The target is a bacterial MoaD/ThiS family protein.

Target sequence: MSAGTLAAGTPAAGLVRVTLPAALTEFTGGRSTVDVPGAPAPVGDILAALGAAHPGVRDRLITERGHLRPHVNIFVDGENIRFLSGLDTPVTDGAELVVLPAVSGG

Starting minibinder sequence: PPFSARELRDFRDFMREFMRLRARFALGDGLRASPGDFFRAVRADPDSPAARLQRDFFRDHPRLKEFFDAAVARDPDEAFDPLQELAEQ

Co-folded model of the target and the binder:
């Protein structure tokens, strides 16, 4: 990686605000909103970072084979990734991710 | 009988916008609103963007309206499962 970019606009400085439904806050110590580093990156990488910081969350969103679960909808700046590139959808610095389960309590 | 390719494309476009409106509604309530709460709010305010979107879309798509209405009537909180499944075909 280029060491020279840290002074002029750190490429790894981006935070993504992830807002989670009530059913998932048991994995975040009760917080409905958490900040995840690593933007810019695909949604899948942001979710991996989320799961590393908050064990258990990723399993509620992603299957063992790495696919988004059918009942889960993830919005990047208000747009559902199912209508974009799914887990490959790029997430920019300062973006907001919103996780909505398809069913209540899920 | 199955839906035509055109019906599925139109429904996908409708669902993309409809789900965007659902996400905005849920954010306005701190993500506490259930899917059923969203459908009830849409019914209660016929001038809302989601109600207008539904009315305009279903005017020309009566078979999709029947499918949509049946899903909501069966279980408003789980209705998005069959709706999204259809939209993704």
């Amino acid at each position: 990686m280029s060491a020279g970019t840290l002074a002029a606009g750190t490429p790894a400085a981006g935070l993504v605000r992830v807002t989670l439904p009530a059913a998932l806050t048991e994995f975040t110590g009760g917080r409905s909103t958490v900040d995840v580093p690593g933007a810019p990156a695909p949604v899948g990488d942001i979710l991996a970072a989320l799961g590393a910081a908050h064990p258990g969350v990723r399993d509620r969103l992603i299957t063992e084979r790495g696919h988004l679960r059918p009942h889960v909808n993830i919005f990047v700046d208000g747009e559902n990734i199912r209508f974009l590139s799914g887990l490959d959808t790029p997430v920019t610095d300062g973006a907001e991710l919103v996780v909505l389960p398809a069913v209540s309590g899920g | 009988p199955p839906f035509s390719a055109r019906e599925l494309r139109d429904f996908r476009d409708f669902m993309r916008e409809f789900m965007r409106l659902r996400a905005r509604f849920a954010l306005g309530d701190g993500l506490r609103a259930s899917p059923g709460d969203f459908f009830r709010a849409v019914r209660a305010d016929p001038d809302s963007p989601a109600a207008r979107l539904q009315r305009d879309f279903f005017r020309d798509h009566p078979r999709l309206k029947e499918f949509f209405d049946a899903a909501v009537a069966r279980d408003p909180d789980e209705a998005f499962d069959p709706l999204q499944e259809l939209a993704e075909q």

All structures here are computer models, and the effects on binding are predictions that no experiment has tested.

## Design 1: R22K

In the starting design, our current lead, Arg22 on the binder's first helix hydrogen bonds to the backbone of the target's Pro101. With lysine there, the binder is predicted to bind worse, and no reliable pose emerges. Lysine keeps the charge, so arginine's longer reach and broad hydrogen-bonding tip may be what matter.

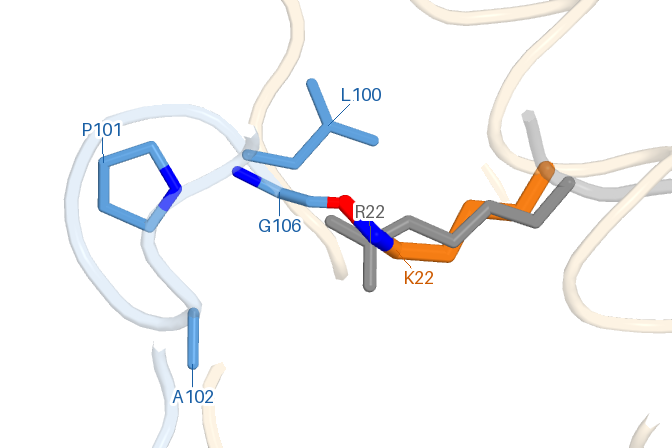
R22K beside the target's Leu100, Pro101 and Ala102, with the old side chain in gray, the new one in orange and target residues in blue. Throughout, dashed lines are the polar contacts of just the one model drawn; the text counts only contacts that most of the models share.

## Design 2: R16L/D77K

The binder's Arg16 forms a salt bridge with the target's Glu79 and rests on its Phe83. Asp77, on the binder's fifth helix, only grazes target residues Ala102 to Ser104. Predicted affinity is lower for this pair, and the binder's placement is uncertain. Leucine cannot form a salt bridge and lysine reverses a charge, so either could be responsible.

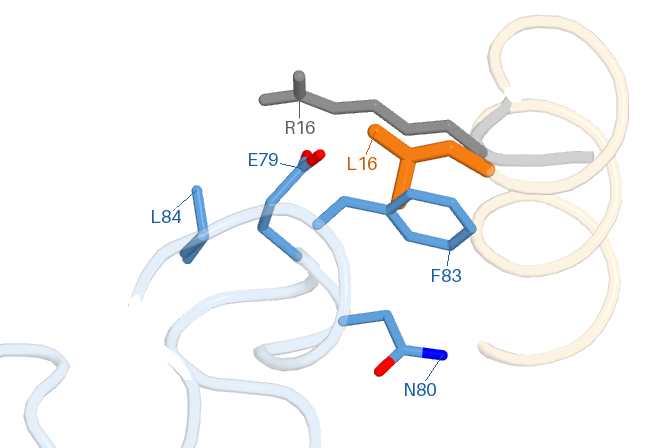
R16L, laid onto the lead's pose, near the target's Glu79 and Phe83.

## Design 3: A23P/E78D

Ala23 in the binder's first helix sits against the target's Phe75, while Glu78 in the fifth brushes the target's Val103. Together the mutations are expected to hurt, and they leave no trustworthy pose. Proline tends to disrupt helices, which makes it the likelier suspect, though the shorter acid may contribute.

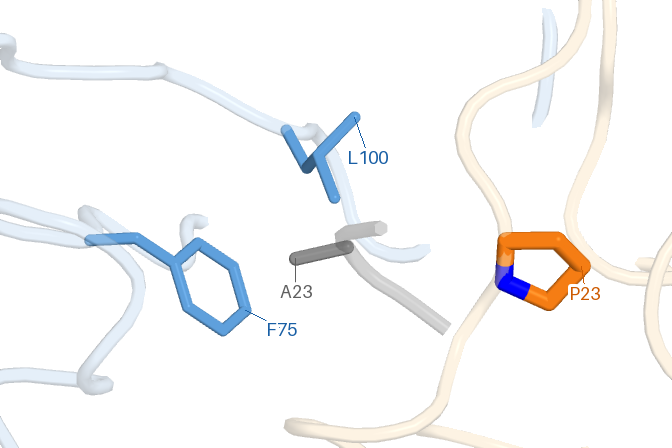
A23P, overlaid on the lead's pose, with the target's Phe75 and Leu100.

## Design 4: A26L/L31F

The binder's Ala26 touches the target's Leu100, and Leu31, in the following loop, lies on the target's Thr19, Leu20 and Val98. The result is a predicted loss, with no dependable model of the complex. Both replacements are bulkier, and one or both may crowd this surface.

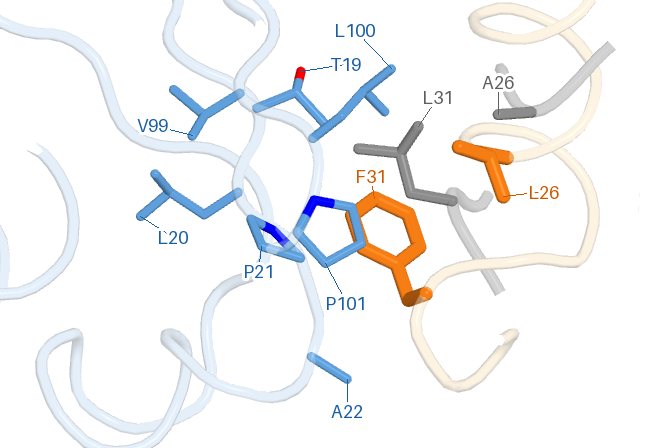
L31F and A26L near the target's Thr19, Leu20, Pro21 and Leu100.

## Design 5: R12Y/D77I

Arg12 on the binder's first helix leans on the target's Phe83, and the binder's Asp77 skims the target's Ala102 to Ser104. This design is predicted to bind worse. Each mutation trades a charged side chain for a more hydrophobic one, but without a convincing pose the cause stays open.

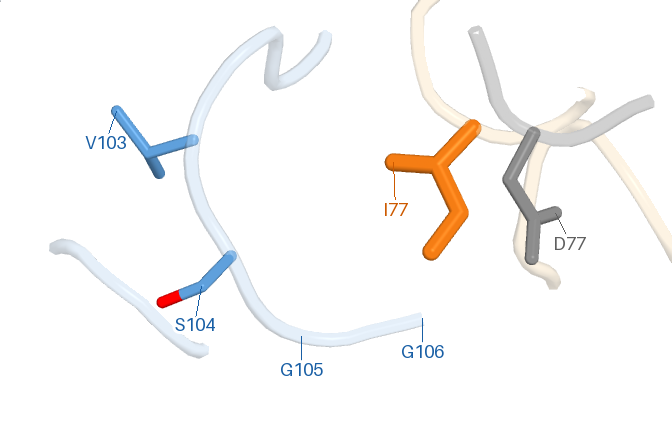
D77I beside the target's Val103, Ser104 and Gly105.

## Design 6: M19I/E78Q

Met19, also on the binder's first helix, contacts the target's Phe75, while the binder's Glu78 just reaches the target's Val103. Predicted affinity falls, and the docking is uncertain. Branched isoleucine may fit the ring less easily than flexible methionine, although its effect cannot be separated from the glutamine's.

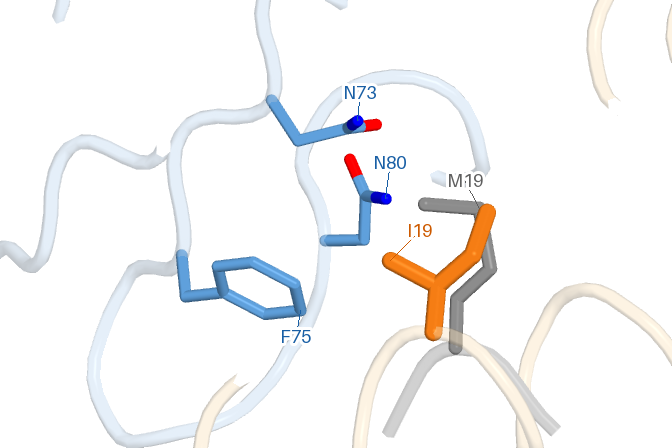
M19I with the target's Asn73, Phe75 and Asn80.

## Design 7: E78K

Here the binder's Glu78, with its faint contact to the target's Val103, changes alone. Predicted binding is essentially unchanged, and the lead stays. Lys78 makes no consistent contact with the target, which may be why even a charge reversal is tolerated.

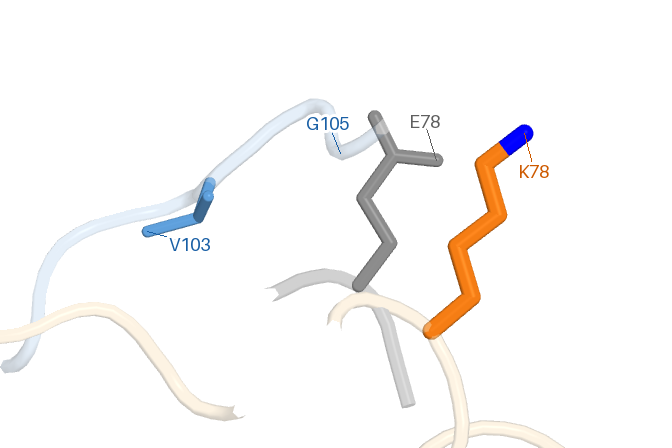
E78K near the target's Val103 and Gly105.

## Design 8: S34G/E78R

Ser34, in the loop before the binder's second helix, grazes the target's Ser104, much as the binder's Glu78 grazes the target's Val103. The pair brings a large predicted gain and becomes the current lead.

The new residues touch only lightly: Gly34 at the target's Pro101 and Val103 to Gly105, and Arg78 at its His71 and Val103. Elsewhere, the binder's Ala23, Leu31 and Pro35 gain packing against the target's Leu100, Pro101 and Val103, respectively, while binder Met19 leaves target Phe75. Glycine's flexibility may let the loop settle against the target's C-terminal tail, but neither mutation is tested alone.

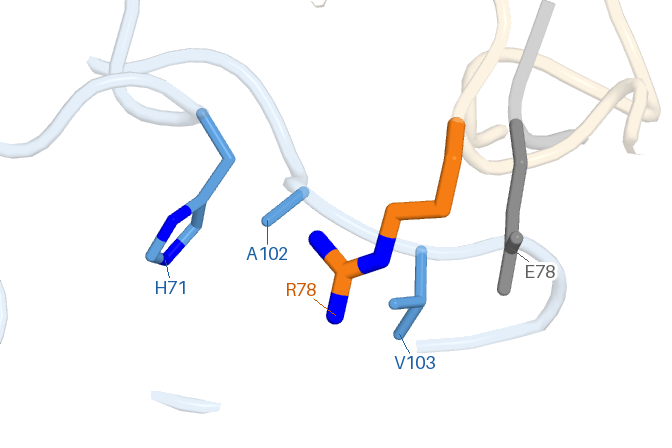
E78R with the target's His71, Ala102 and Val103.

## Design 9: R20H/D37S

In the new lead, the binder's Arg20 forms a salt bridge with the target's Glu79, and Asp37 on its second helix rests against the target's Ser104. Replacing both is predicted to make binding much worse, and no credible pose remains. Histidine is shorter and mostly neutral, a poor substitute in a salt bridge, while serine may give less support to the target's tail. Either could drive the loss.

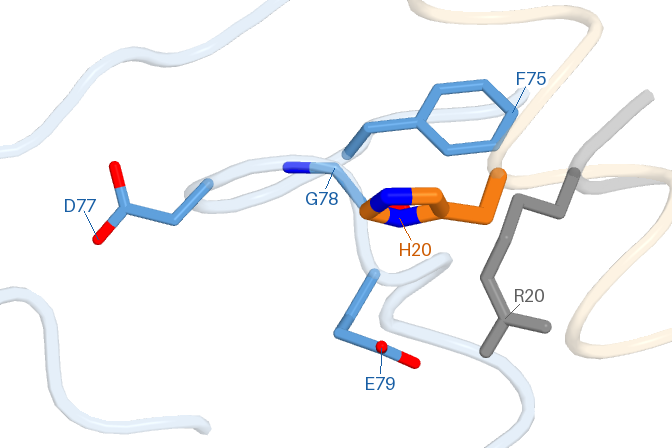
R20H near the target's Phe75, Gly78 and Glu79.

## Design 10: D77L

The binder's Asp77 now hydrogen bonds to the target's Ser104. Leucine in its place is expected to hurt. It finds no stable contact, and although binder Met19 returns to target Phe75, the Ala23 contact with target Leu100 and the Glu88 salt bridge to target Arg82 disappear. The site seems to favor aspartate's hydrogen-bond acceptors, consistent with the earlier designs carrying lysine or isoleucine here.

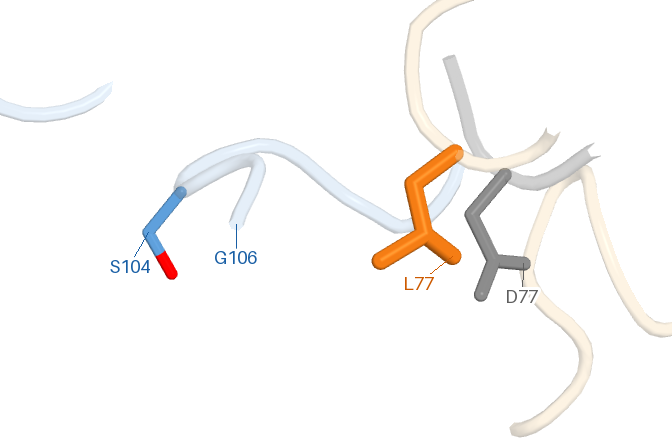
D77L beside the target's Ser104 and Gly106.

## Design 11: A23L

The binder's small Ala23 touches the target's Phe75 and Leu100. With leucine, predicted affinity is much higher, and this design takes over as the current lead.

Leu23 lies against the target's Phe75, Gly78 and Val98, while the binder's Met19 regains target Phe75 and its Arg16 packs against target Glu79. Leucine probably covers hydrophobic surface that alanine leaves open and, unlike proline, it suits a helix. This time a single mutation earns the credit.

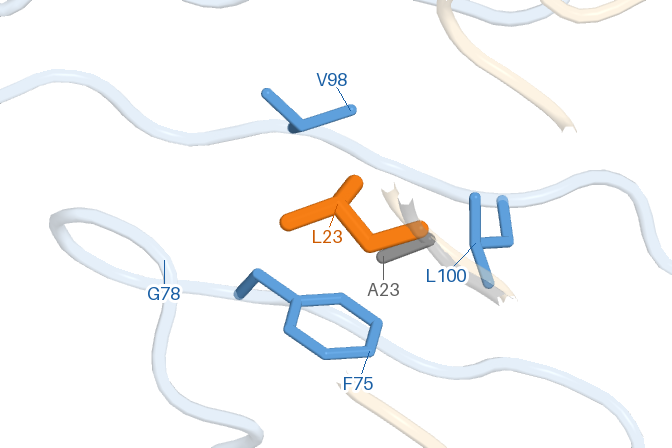
A23L among the target's Phe75, Gly78, Val98 and Leu100.

## Design 12: G36A/Q84N

Gly36 in the binder's second helix has no lasting target contact, and Gln84 in the fifth rests on the target's Arg82. The double mutant is predicted to bind better, so both changes carry forward into the current lead.

The backbone of Ala36 hydrogen bonds to the target's Ser104. Asn84 keeps the contact with target Arg82 and adds a hydrogen bond to target Asn73. The binder's Asp77 and Ala87 also settle against the target's Ser104 and Phe83, respectively, though binder Arg16 leaves target Glu79. Alanine may steady the helix, and the shorter amide may line up better with its partner, but their shares are unknown.

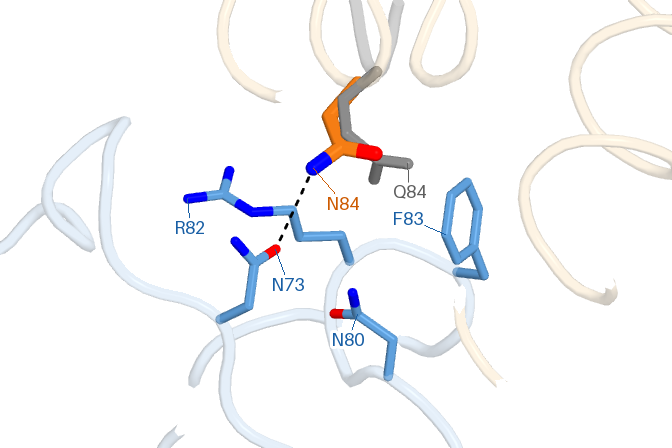
Q84N with the target's Asn73, Arg82 and Phe83.

## Design 13: R16F

The binder's Arg16 currently lies against the target's Phe83. Phenylalanine here gives a large predicted loss. Phe16 touches both Phe83 and Glu79 on the target, but across the interface the binder's Arg78 loses target His71 and its Asp77 stops packing against target Ser104. A nonpolar group may be unwelcome beside the glutamate, which would also fit the earlier leucine design, though the distant losses have no clear explanation.

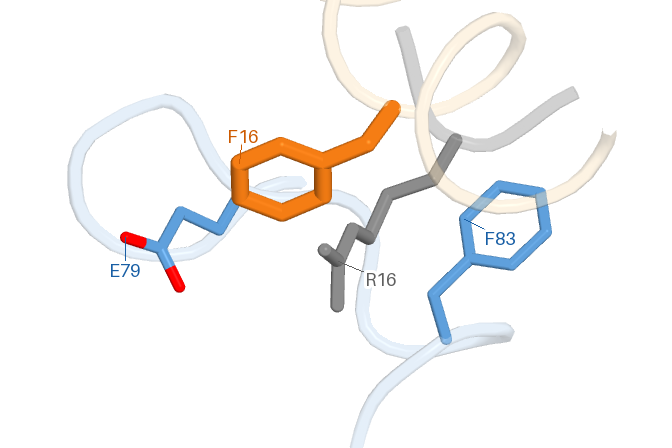
R16F next to the target's Glu79 and Phe83.

## Design 14: P35F/A87V

Pro35 opens the binder's second helix and sits on the target's Ala102 and Val103, while the binder's Ala87 meets the target's Phe83. Predicted affinity drops sharply for this combination.

Val87 keeps its contact, and Phe35 makes a backbone-to-backbone hydrogen bond with target Ala102. However, the binder's Ala36 and Asp37 lose their backbone hydrogen bonds to target Ser104, and its Leu31 leaves target Pro101. Proline may hold this stretch in shape, although valine could share the blame.

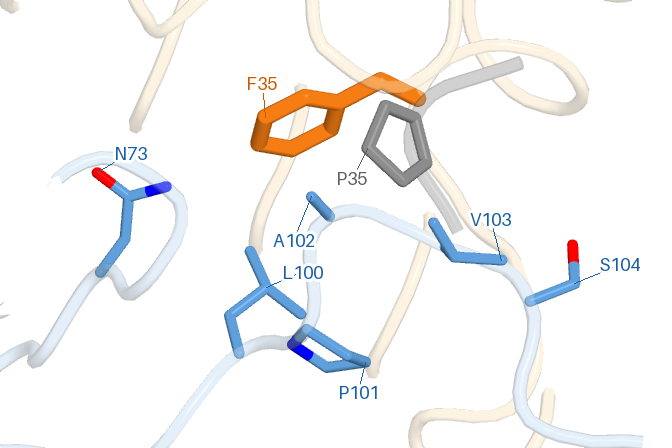
P35F beside the target's Pro101, Ala102, Val103 and Ser104.

## Design 15: R78K

In the current lead, the binder's Arg78 rests on the target's His71 and hydrogen bonds to it. Lysine leaves predicted affinity about the same, so arginine stays. Lys78 only brushes the histidine, suggesting that the hydrogen bond adds little. Since lysine also matched glutamate here, Gly34 may account for much of the predicted gain in design 8.

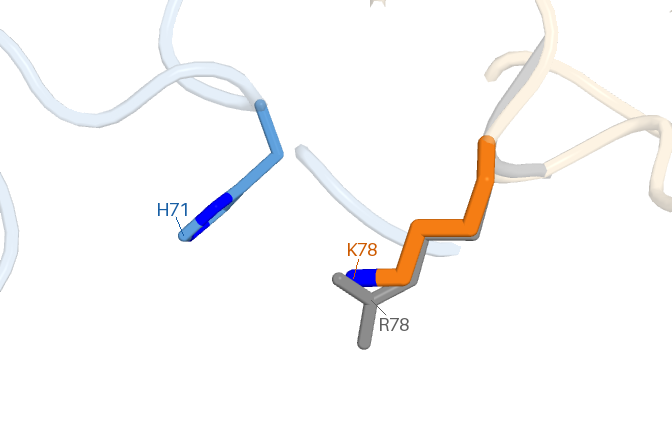
R78K with the target's His71.

## Design 16: R32Q/D77T

The binder's loop residue Arg32 barely reaches the target's Pro101. Its Asp77 contacts the target's Val103 and Ser104, hydrogen bonding to both the backbone and side chain of the serine. These mutations are expected to hurt.

Gln32 grazes the target's Ala22 and Gly105, and Thr77 retains only the Val103 contact. The binder's Leu27 gains target Val98, but Leu31 loses target Pro101, and Ala36 and Asp37 lose their bonds to target Ser104. Threonine probably cannot stand in for the carboxylate, though the glutamine may also matter.

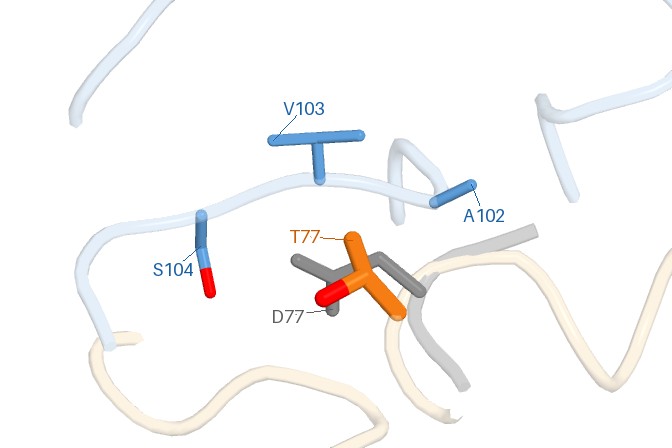
D77T near the target's Ala102, Val103 and Ser104.

## Design 17: L31Y/E88S

The binder's Leu31 nestles against the target's Thr19, Pro21, Val98 and Pro101, and its Glu88 forms a salt bridge with the target's Arg82. This design is predicted to bind worse.

Tyr31 actually extends its contacts to the target's Leu20 and Leu100 and hydrogen bonds to the backbone of Val99 and Leu100. Ser88, however, hardly reaches target Arg82, and binder Asp77 no longer packs against target Ser104. The missing salt bridge may outweigh the added contacts, or a ring may fit poorly at position 31, as the phenylalanine design also hints.

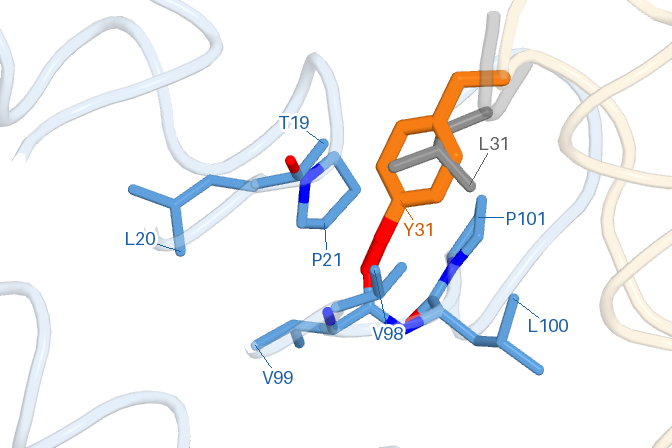
L31Y among the target's Thr19, Pro21 and Val98 to Pro101.

## Design 18: A36F

The binder's Ala36 hydrogen bonds through its backbone to the target's Ser104. Phenylalanine brings a predicted loss. Phe36 has no persistent target contact, and the binder's Asp37 and Asp77 both lose their packing against that serine. The ring is probably too large to let the tail lie close.

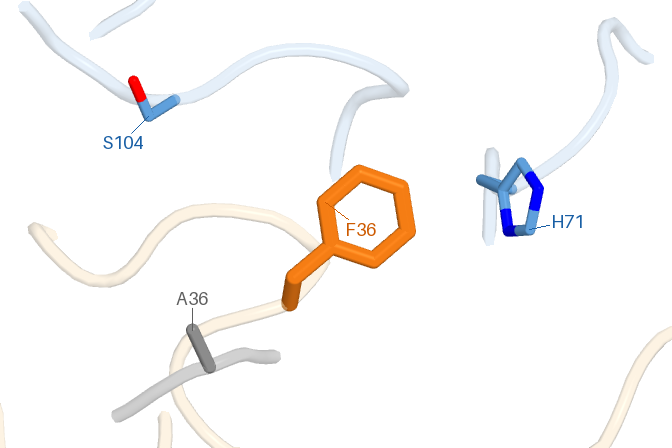
A36F with the target's His71 and Ser104.

## What this target wants

The best design overall is design 12, which carries A23L/S34G/G36A/E78R/Q84N. It has a confidently modeled interface and is predicted to bind far better than the starting binder.

Final sequence: PPFSARELRDFRDFMREFMRLRLRFALGDGLRAGPADFFRAVRADPDSPAARLQRDFFRDHPRLKEFFDAAVARDPDRAFDPLNELAEQ

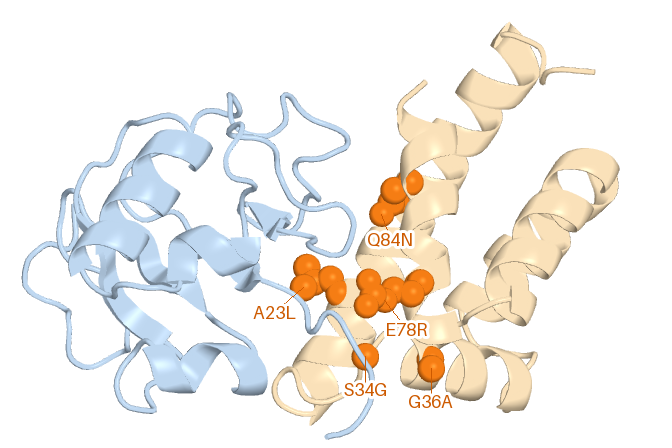
The final complex, with the target in pale blue, the binder in pale orange and side chains that differ from the start as orange spheres.

The predictions favor flexible, nonaromatic hydrophobic side chains over the target's Phe75 and Val98. Leucine at binder position 23 has the clearest support, with Met19 and Leu31 covering the surface on either side.

They also favor a close, polar hold on the target's tail. The binder's Gly34, Pro35, Ala36 and Asp37 pack against it and offer backbone hydrogen bonds to target Ser104, which binder Asp77 also engages through its carboxylate. Arg22 on the binder secures the backbone of target Pro101.

Around these patches, the models keep binder Arg20 paired with target Glu79, Glu88 with target Arg82, and Asn84 with target Asn73, while the binder's Arg12 and Arg16 lie on target Phe83. Most of these positions change only in pairs, so their individual worth is less certain. Binder position 78 appears tolerant.

The predictions argue against proline within the first helix, aromatic rings at binder positions 16, 35 and 36, and replacing Arg22 or Asp77. Extra bulk is favored where there is hydrophobic surface to cover, while the target's tail appears to need small side chains and well-placed hydrogen bonds.